# Minibinder design against RNA polymerase sigma-24

The target is the RNA polymerase subunit sigma-24 from unclassified Candidatus Rokubacteria, possibly just one domain of it. The site is a mostly helical surface that mixes hydrophobic and charged side chains. A 93-residue minibinder meets it with its first and third helices.

Target sequence: MDERAFARAAEEYAVRLYSVAYRLLGSRADAEDAVQRALLKAFEARESYAPRWAISTWLYRVLTNVCIDELRRRRRAPPEPLPRGRPGHAVERVDLTRALASVPREARVLLALHYVNGLSYRELATIRGISVNTVKSQLARGKAILKQALEE

Starting binder: MKLTKEEKEKKDKKLEKFLKELKKSTKKIMEDAKEDIERFKKLRKLQARYAKGDPKTRKEIEKEYEKLKKEANPANRVLFNLGLIMLKLRNKK

Modelled complex:
């Protein structure tokens, strides 16, 4: 894929990639960093891009892997304190990312990709390298856990 | 723990509301980012001048990049950074 084709794809999908990264990582700075790293990795590998993949699916896979690596790194570090402040702004907006964080990582990633960007079950299966049946079961598990977390 | 039919229906509605809000908040992020597209197009028009430009022209383009980056929605700052990095990498070949 040449540089002009890559630039058009990045332009088309960067905001969608940001939206998913924001919901997974919980901060604007971390989401911006993750998308920048993902787009640079994809740019450097663009000549290895296989046309059998939709460009969007390939970009989501690269981004998802960056986000998963970052989430693994956080598990090894001491957890940051939860925001204690209920600032004068809507607490409910913070609650979206926080409630999603209560879901195990595998299901959380699928929930974010599906509901944040509207990716189909087949697209999710391709991005994660799993079966459609596994996608369905992980989404159902994630929704059950999320439903229980929202009771509180 | 056993739930009554009413309690189960209430929890299902709460989950549905949450998923709907998650989708809505994402659409808002995307809408807030659209205004930066014209700024990004300006940077792309400057990239050809950067490749062929003297040091003064390159410095002017970098100043414009920093101005656009400062004003950009966070989702779009990555595009400004990527565009400049790609240009610099191509010119170093």
């Amino acid at each position: 894929m040449d540089e002009r084709a890559f630039a058009r794809a990045a332009e088309e999908y960067a905001v969608r990639l940001y939206s998913v990264a924001y919901r997974l990582l919980g901060s604007r700075a971390d989401a911006e960093d993750a998308v920048q790293r993902a787009l640079l990795k994809a740019f450097e590998a663009r000549e290895s891009y296989a046309p059998r993949w939709a460009i969007s699916t390939w970009l989501y896979r690269v981004l998802t892997n960056v986000c998963i690596d970052e989430l693994r790194r956080r598990r090894r570090a001491p957890p940051e304190p939860l925001p204690r402040g209920r600032p004068g702004h809507a607490v409910e907006r913070v609650d979206l990312t926080r409630a999603l964080a209560s879901v195990p990582r595998e299901a959380r990633v699928l929930l974010a990709l599906h509901y944040v960007n509207g990716l189909s079950y087949r697209e999710l299966a391709t991005i994660r390298g799993i079966s459609v049946n596994t996608v369905k079961s992980q989404l159902a598990r994630g929704k059950a856990i999320l439903k229980q977390a929202l009771e509180e | 723990m056993k739930l009554t039919k009413e309690e189960k229906e209430k929890k299902d509605k709460k989950l549905e509301k949450f998923l709907k809000e998650l989708k809505k908040s994402t659409k808002k992020i995307m809408e807030d980012a659209k205004e930066d597209i014209e700024r990004f197009k300006k940077l792309r028009k400057l990239q050809a001048r950067y490749a062929k430009g003297d040091p003064k022209t390159r410095k002017e383009i970098e100043k414009e990049y920093e101005k656009l980056k400062k004003e950009a929605n966070p989702a779009n700052r990555v595009l400004f950074n990527l565009g400049l990095i790609m240009l610099k990498l191509r010119n170093k070949k």

All structures and outcomes here come from computational prediction of the interface, not from measurement. Each round makes one or more swaps in the binder and compares the result with the parent sequence, the top-ranked design at that point.

## 1. L15Q+F40Y

L15Q+F40Y ranks lower than the parent sequence. Binder L15 lies against target K143, L146 and K147, while binder F40 only grazes target E11. The variant cannot be placed reliably, so its contacts are unknown. Glutamine may be too polar for leucine's spot, but the two swaps are not separated.

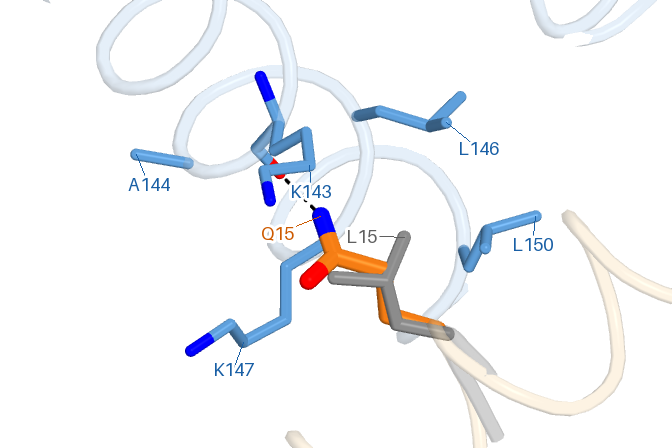
L15Q beside target K143, L146, K147 and L150, with the old side chain gray, the new one orange and target residues blue. Throughout, dashed lines are the polar contacts of just the one model drawn; some don't hold up in repeat predictions, and the text doesn't count them.

## 2. L15N

L15N is predicted to impair binding severely. Again there is no trustworthy pose, and this time position 15 alone is responsible. Both amides tried here fit the inference that target L146 and the aliphatic stems of the neighboring lysines need a hydrophobic partner.

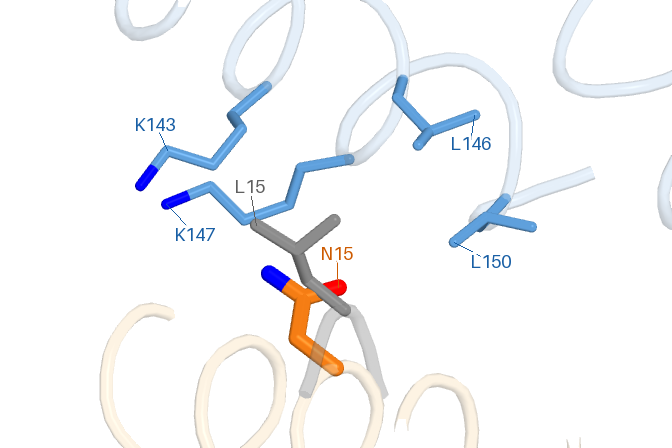
L15N, laid onto the parent's pose, near target K143, L146, K147 and L150.

## 3. T26V+P74V

Predicted affinity decreases with T26V+P74V. In the parent, binder T26 rests on target V116 and binder P74 on target Y18. Valine removes a hydroxyl from the first and a rigid ring from the second. Either loss could matter, but the variant's pose is too uncertain to tell.

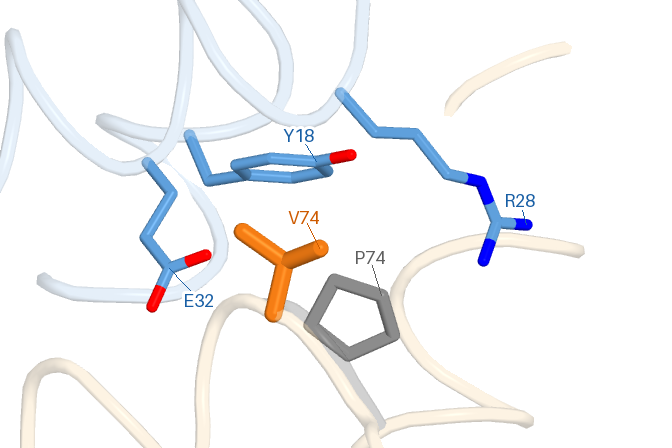
P74V with target Y18, R28 and E32.

## 4. E21M

E21M leaves the ranking about the same. Glutamate and methionine both lean on target L96, so extra hydrophobicity seems to add little at this helix 1 position. The parent keeps E21.

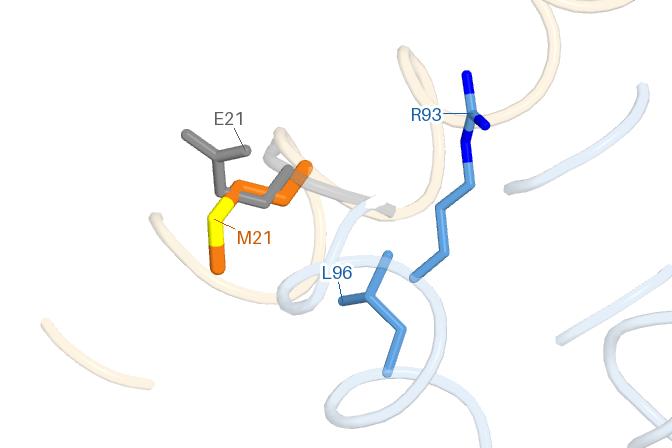
E21M next to target R93 and L96.

## 5. M30Y

M30Y is predicted to impair binding. Binder M30, in helix 1, touches target V15, and the tyrosine variant yields no dependable pose. A stiff aromatic ring may not fit where flexible methionine does.

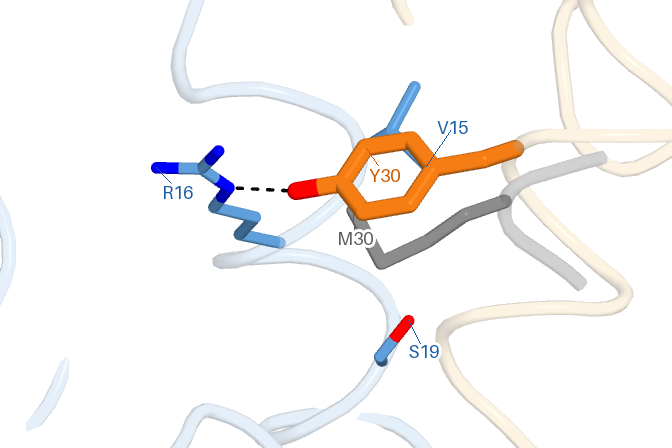
M30Y among target V15, R16 and S19.

## 6. L22M+I29F

With L22M+I29F, predicted affinity increases. Binder L22 contacts target R23, Y115 and V116, whereas methionine reaches L100 and keeps V116. Further along helix 1, I29 touches target Y18, and phenylalanine extends that contact to S19 and Y22.

A flexible chain reaching into a hydrophobic patch and a ring settling among tyrosines are both plausible gains, though neither is tested alone. Both swaps enter the parent sequence.

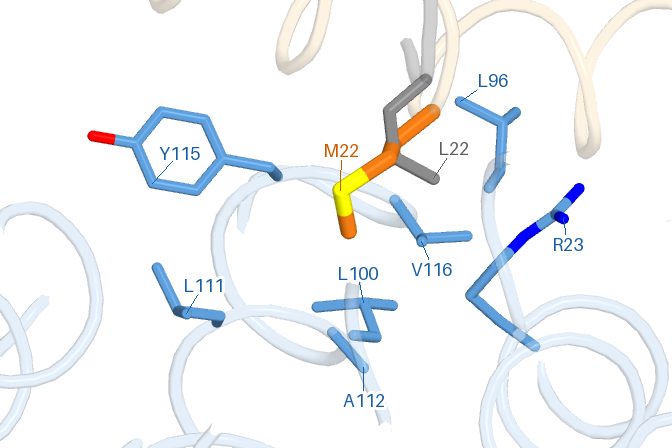
L22M with target R23, L100, Y115 and V116.

## 7. D12E+M86F

The D12E+M86F variant ranks lower. Binder E12 preserves aspartate's salt bridge to target K147. In helix 3, M86 touches target E3 and F43, but phenylalanine keeps only F43. Binder L82 also gains target L40, while binder V78 loses target E32. The ring may disturb how this helix sits, although D12E cannot be ruled out.

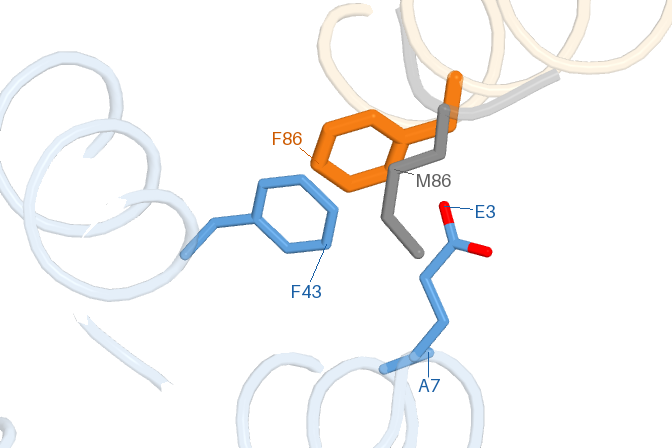
M86F near target E3, A7 and F43.

## 8. K23Y

K23Y decreases predicted affinity. Like the lysine, the tyrosine only brushes target Y115 and V116, so its ring adds no substantial contact. Nearby, binder T26 loses a hydrogen bond to target S19, though that alone is a weak explanation for the drop.

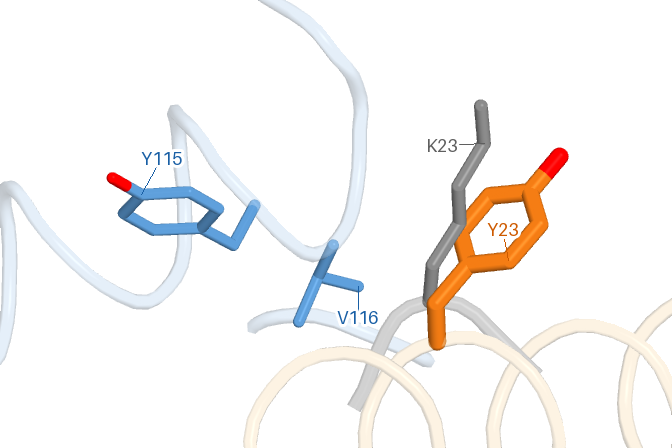
K23Y alongside target Y115 and V116.

## 9. V78P

V78P ranks far higher and becomes the parent sequence. Proline meets the same target residues as valine: E32, V35 and Q36. Elsewhere, binder K14 loses its hydrogen bond to the backbone of target L150, so the contacts do not explain the gain. Proline may fit more snugly or stiffen this early part of helix 3.

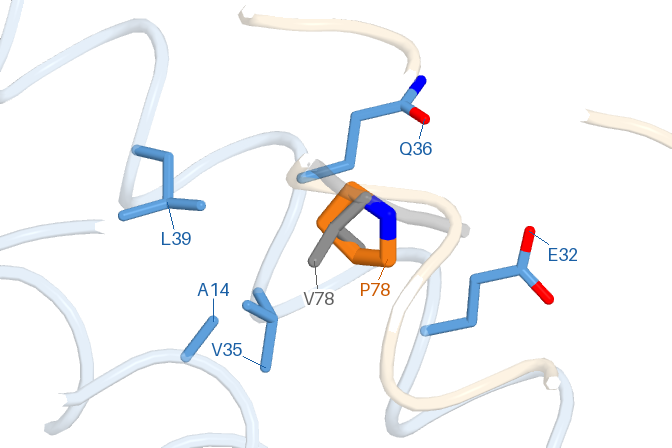
V78P facing target E32, V35, Q36 and L39.

## 10. K14R+P74S

Predicted affinity decreases sharply for K14R+P74S. Binder position 14 stays only marginally in touch with target L150 and E151, while serine gives up P74's contact with target Y18.

The pose also shifts. Binder T26 loses hydrogen bonds to target S19 and the V116 backbone, resting against V116 instead, and binder E21 leaves target L96. Binder I37 and L79 pick up target V15 and Y18, respectively. Losing the proline is a likely cause, consistent with round 3, but it is never changed alone.

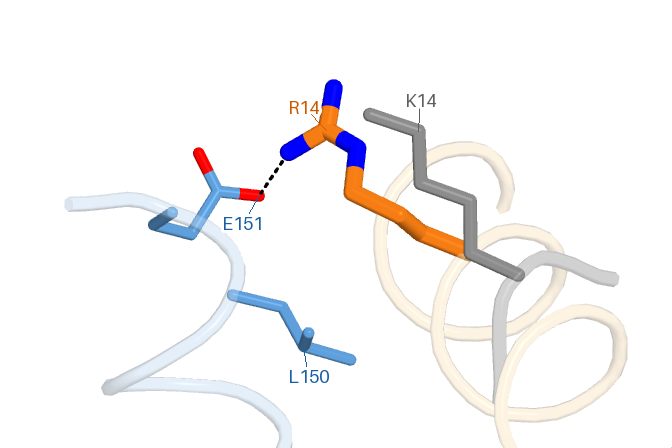
K14R close to target L150 and E151.

## 11. L79V+N81H

L79V+N81H is predicted to improve binding. Binder L79 spans target A10, E11 and A14, whereas the smaller valine touches only E11. Histidine takes over N81's contact with target Q36, and binder F40 now lies against target E11. Valine may relieve crowding, or histidine may cover Q36 better. The pair is carried forward with the credit undivided.

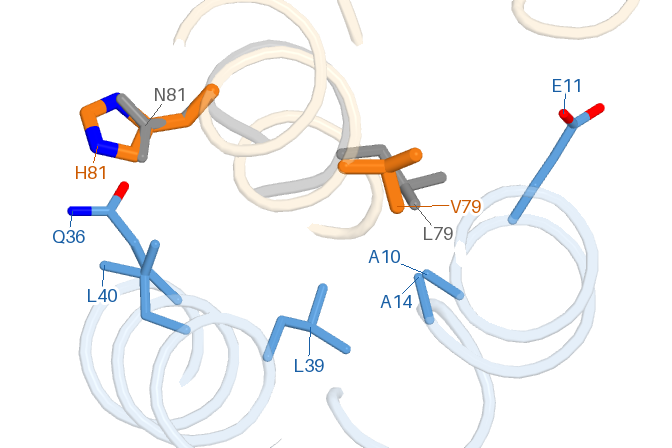
L79V+N81H with target A10, E11, A14 and Q36.

## 12. K23E+S25D

K23E+S25D ranks about level with the parent sequence and is not kept. Binder E23 lies on target Y115, as lysine now does. Aspartate turns binder S25's hydrogen bond with target R23 into a salt bridge, while binder T26 loses its bond to target S19. These changes may cancel out.

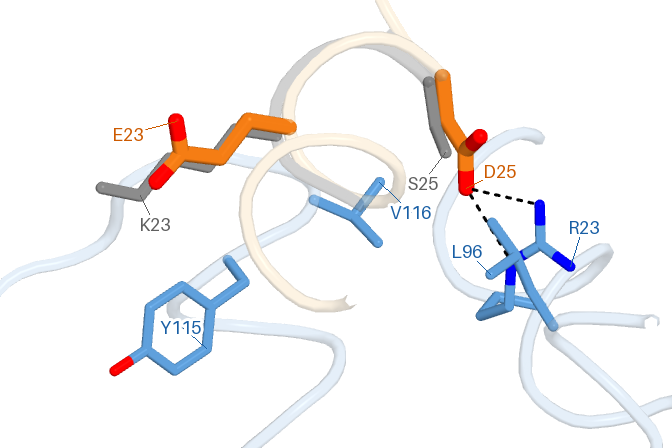
K23E+S25D near target R23, Y115 and V116.

## 13. F18A

Predicted affinity is essentially unchanged by F18A. Binder F18 covers target V94, L96, A99, L146 and L150, of which alanine retains only L150. New contacts may compensate: binder E21 forms a salt bridge with target R23, and binder M22 reaches target L111. The parent keeps F18.

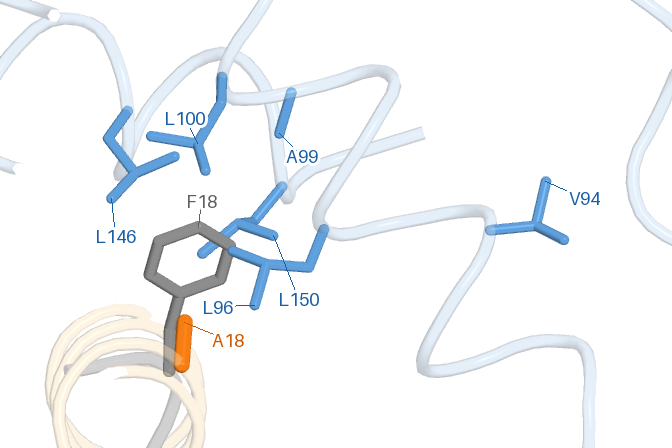
F18A amid target V94, L96, A99, L146 and L150.

## 14. T4P+S25D

T4P+S25D makes little difference to the ranking, and the parent stands. Binder position 4 is in a loop and has no lasting target contact as either residue. As in round 12, D25 pairs with target R23 while binder T26 loses target S19, again suggesting an even trade.

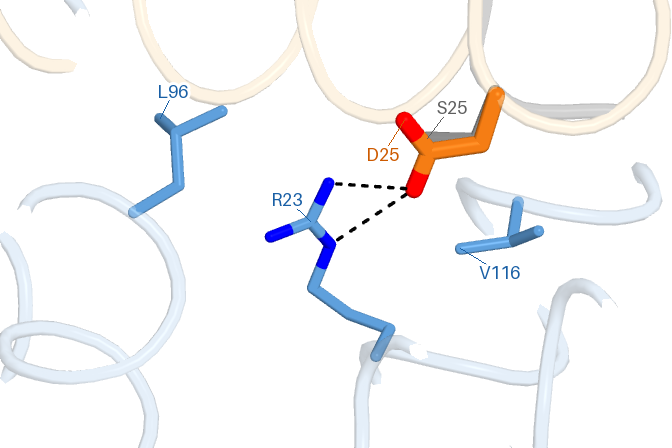
S25D beside target R23, L96 and V116.

## 15. F18A+K23E

F18A+K23E is predicted neither to improve nor to impair binding appreciably, and is not adopted. Binder A18 again keeps only target L150, and binder M22 gains target L111. Binder E23 stays against target Y115 and adds a backbone-to-backbone hydrogen bond with it. These gains may offset the missing ring.

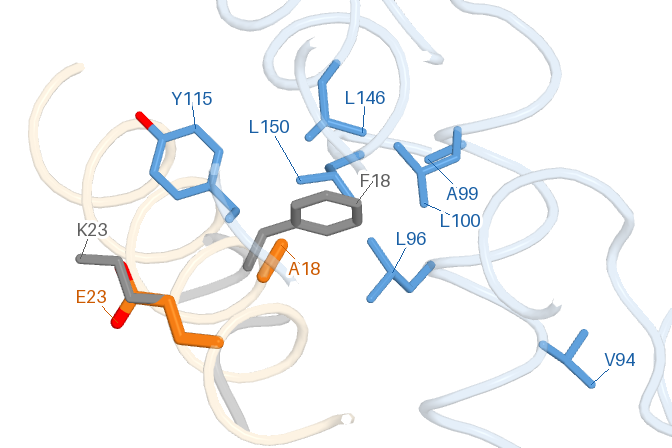
F18A+K23E with target L96, Y115, L146 and L150.

## The resulting design

The best design comes from round 11 and carries L22M+I29F+V78P+L79V+N81H. It ranks far higher than the starting binder, and its interface is predicted with confidence.

Final binder: MKLTKEEKEKKDKKLEKFLKEMKKSTKKFMEDAKEDIERFKKLRKLQARYAKGDPKTRKEIEKEYEKLKKEANPANRPVFHLGLIMLKLRNKK

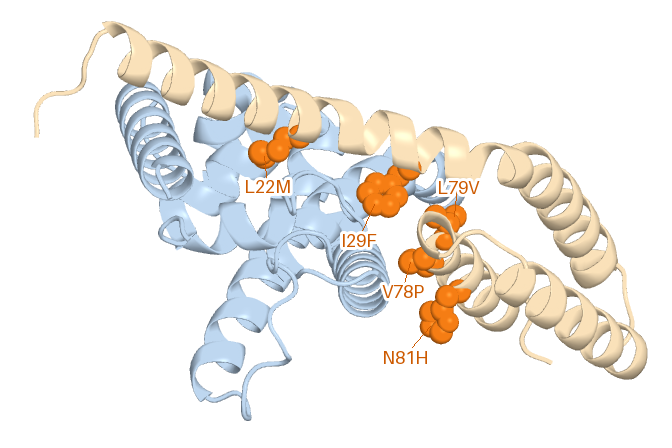
The whole final complex, with the target pale blue, the binder pale orange and side chains that differ from the start as orange spheres.

## What this target wants

On binder helix 1, the predictions favor hydrophobic L15 against target L146 and K147, and flexible M30 against target V15. They also favor M22 and F29 together, facing the target's L100/V116 patch and its Y18 and Y22, respectively. Binder F18 makes broad contact yet can shrink to alanine at little predicted cost.

On helix 3, the clearest preference is proline at 78, against target E32, V35 and Q36. V79 and H81 are favored as a pair. P74 and M86 appear worth keeping, though they are changed only alongside other swaps.

Polar contacts complete the modelled interface. Binder T26 hydrogen-bonds to target S19, N117 and the V116 backbone. Binder K11, D12, R44, R77 and R90 form salt bridges with target E151, K147, E11, E32 and E3, respectively.

The predictions argue against polar amides at binder position 15, especially asparagine, and against tyrosine at 23 or 30. Methionine at 21 brings no clear predicted benefit, nor do the variants with an extra salt bridge from position 25.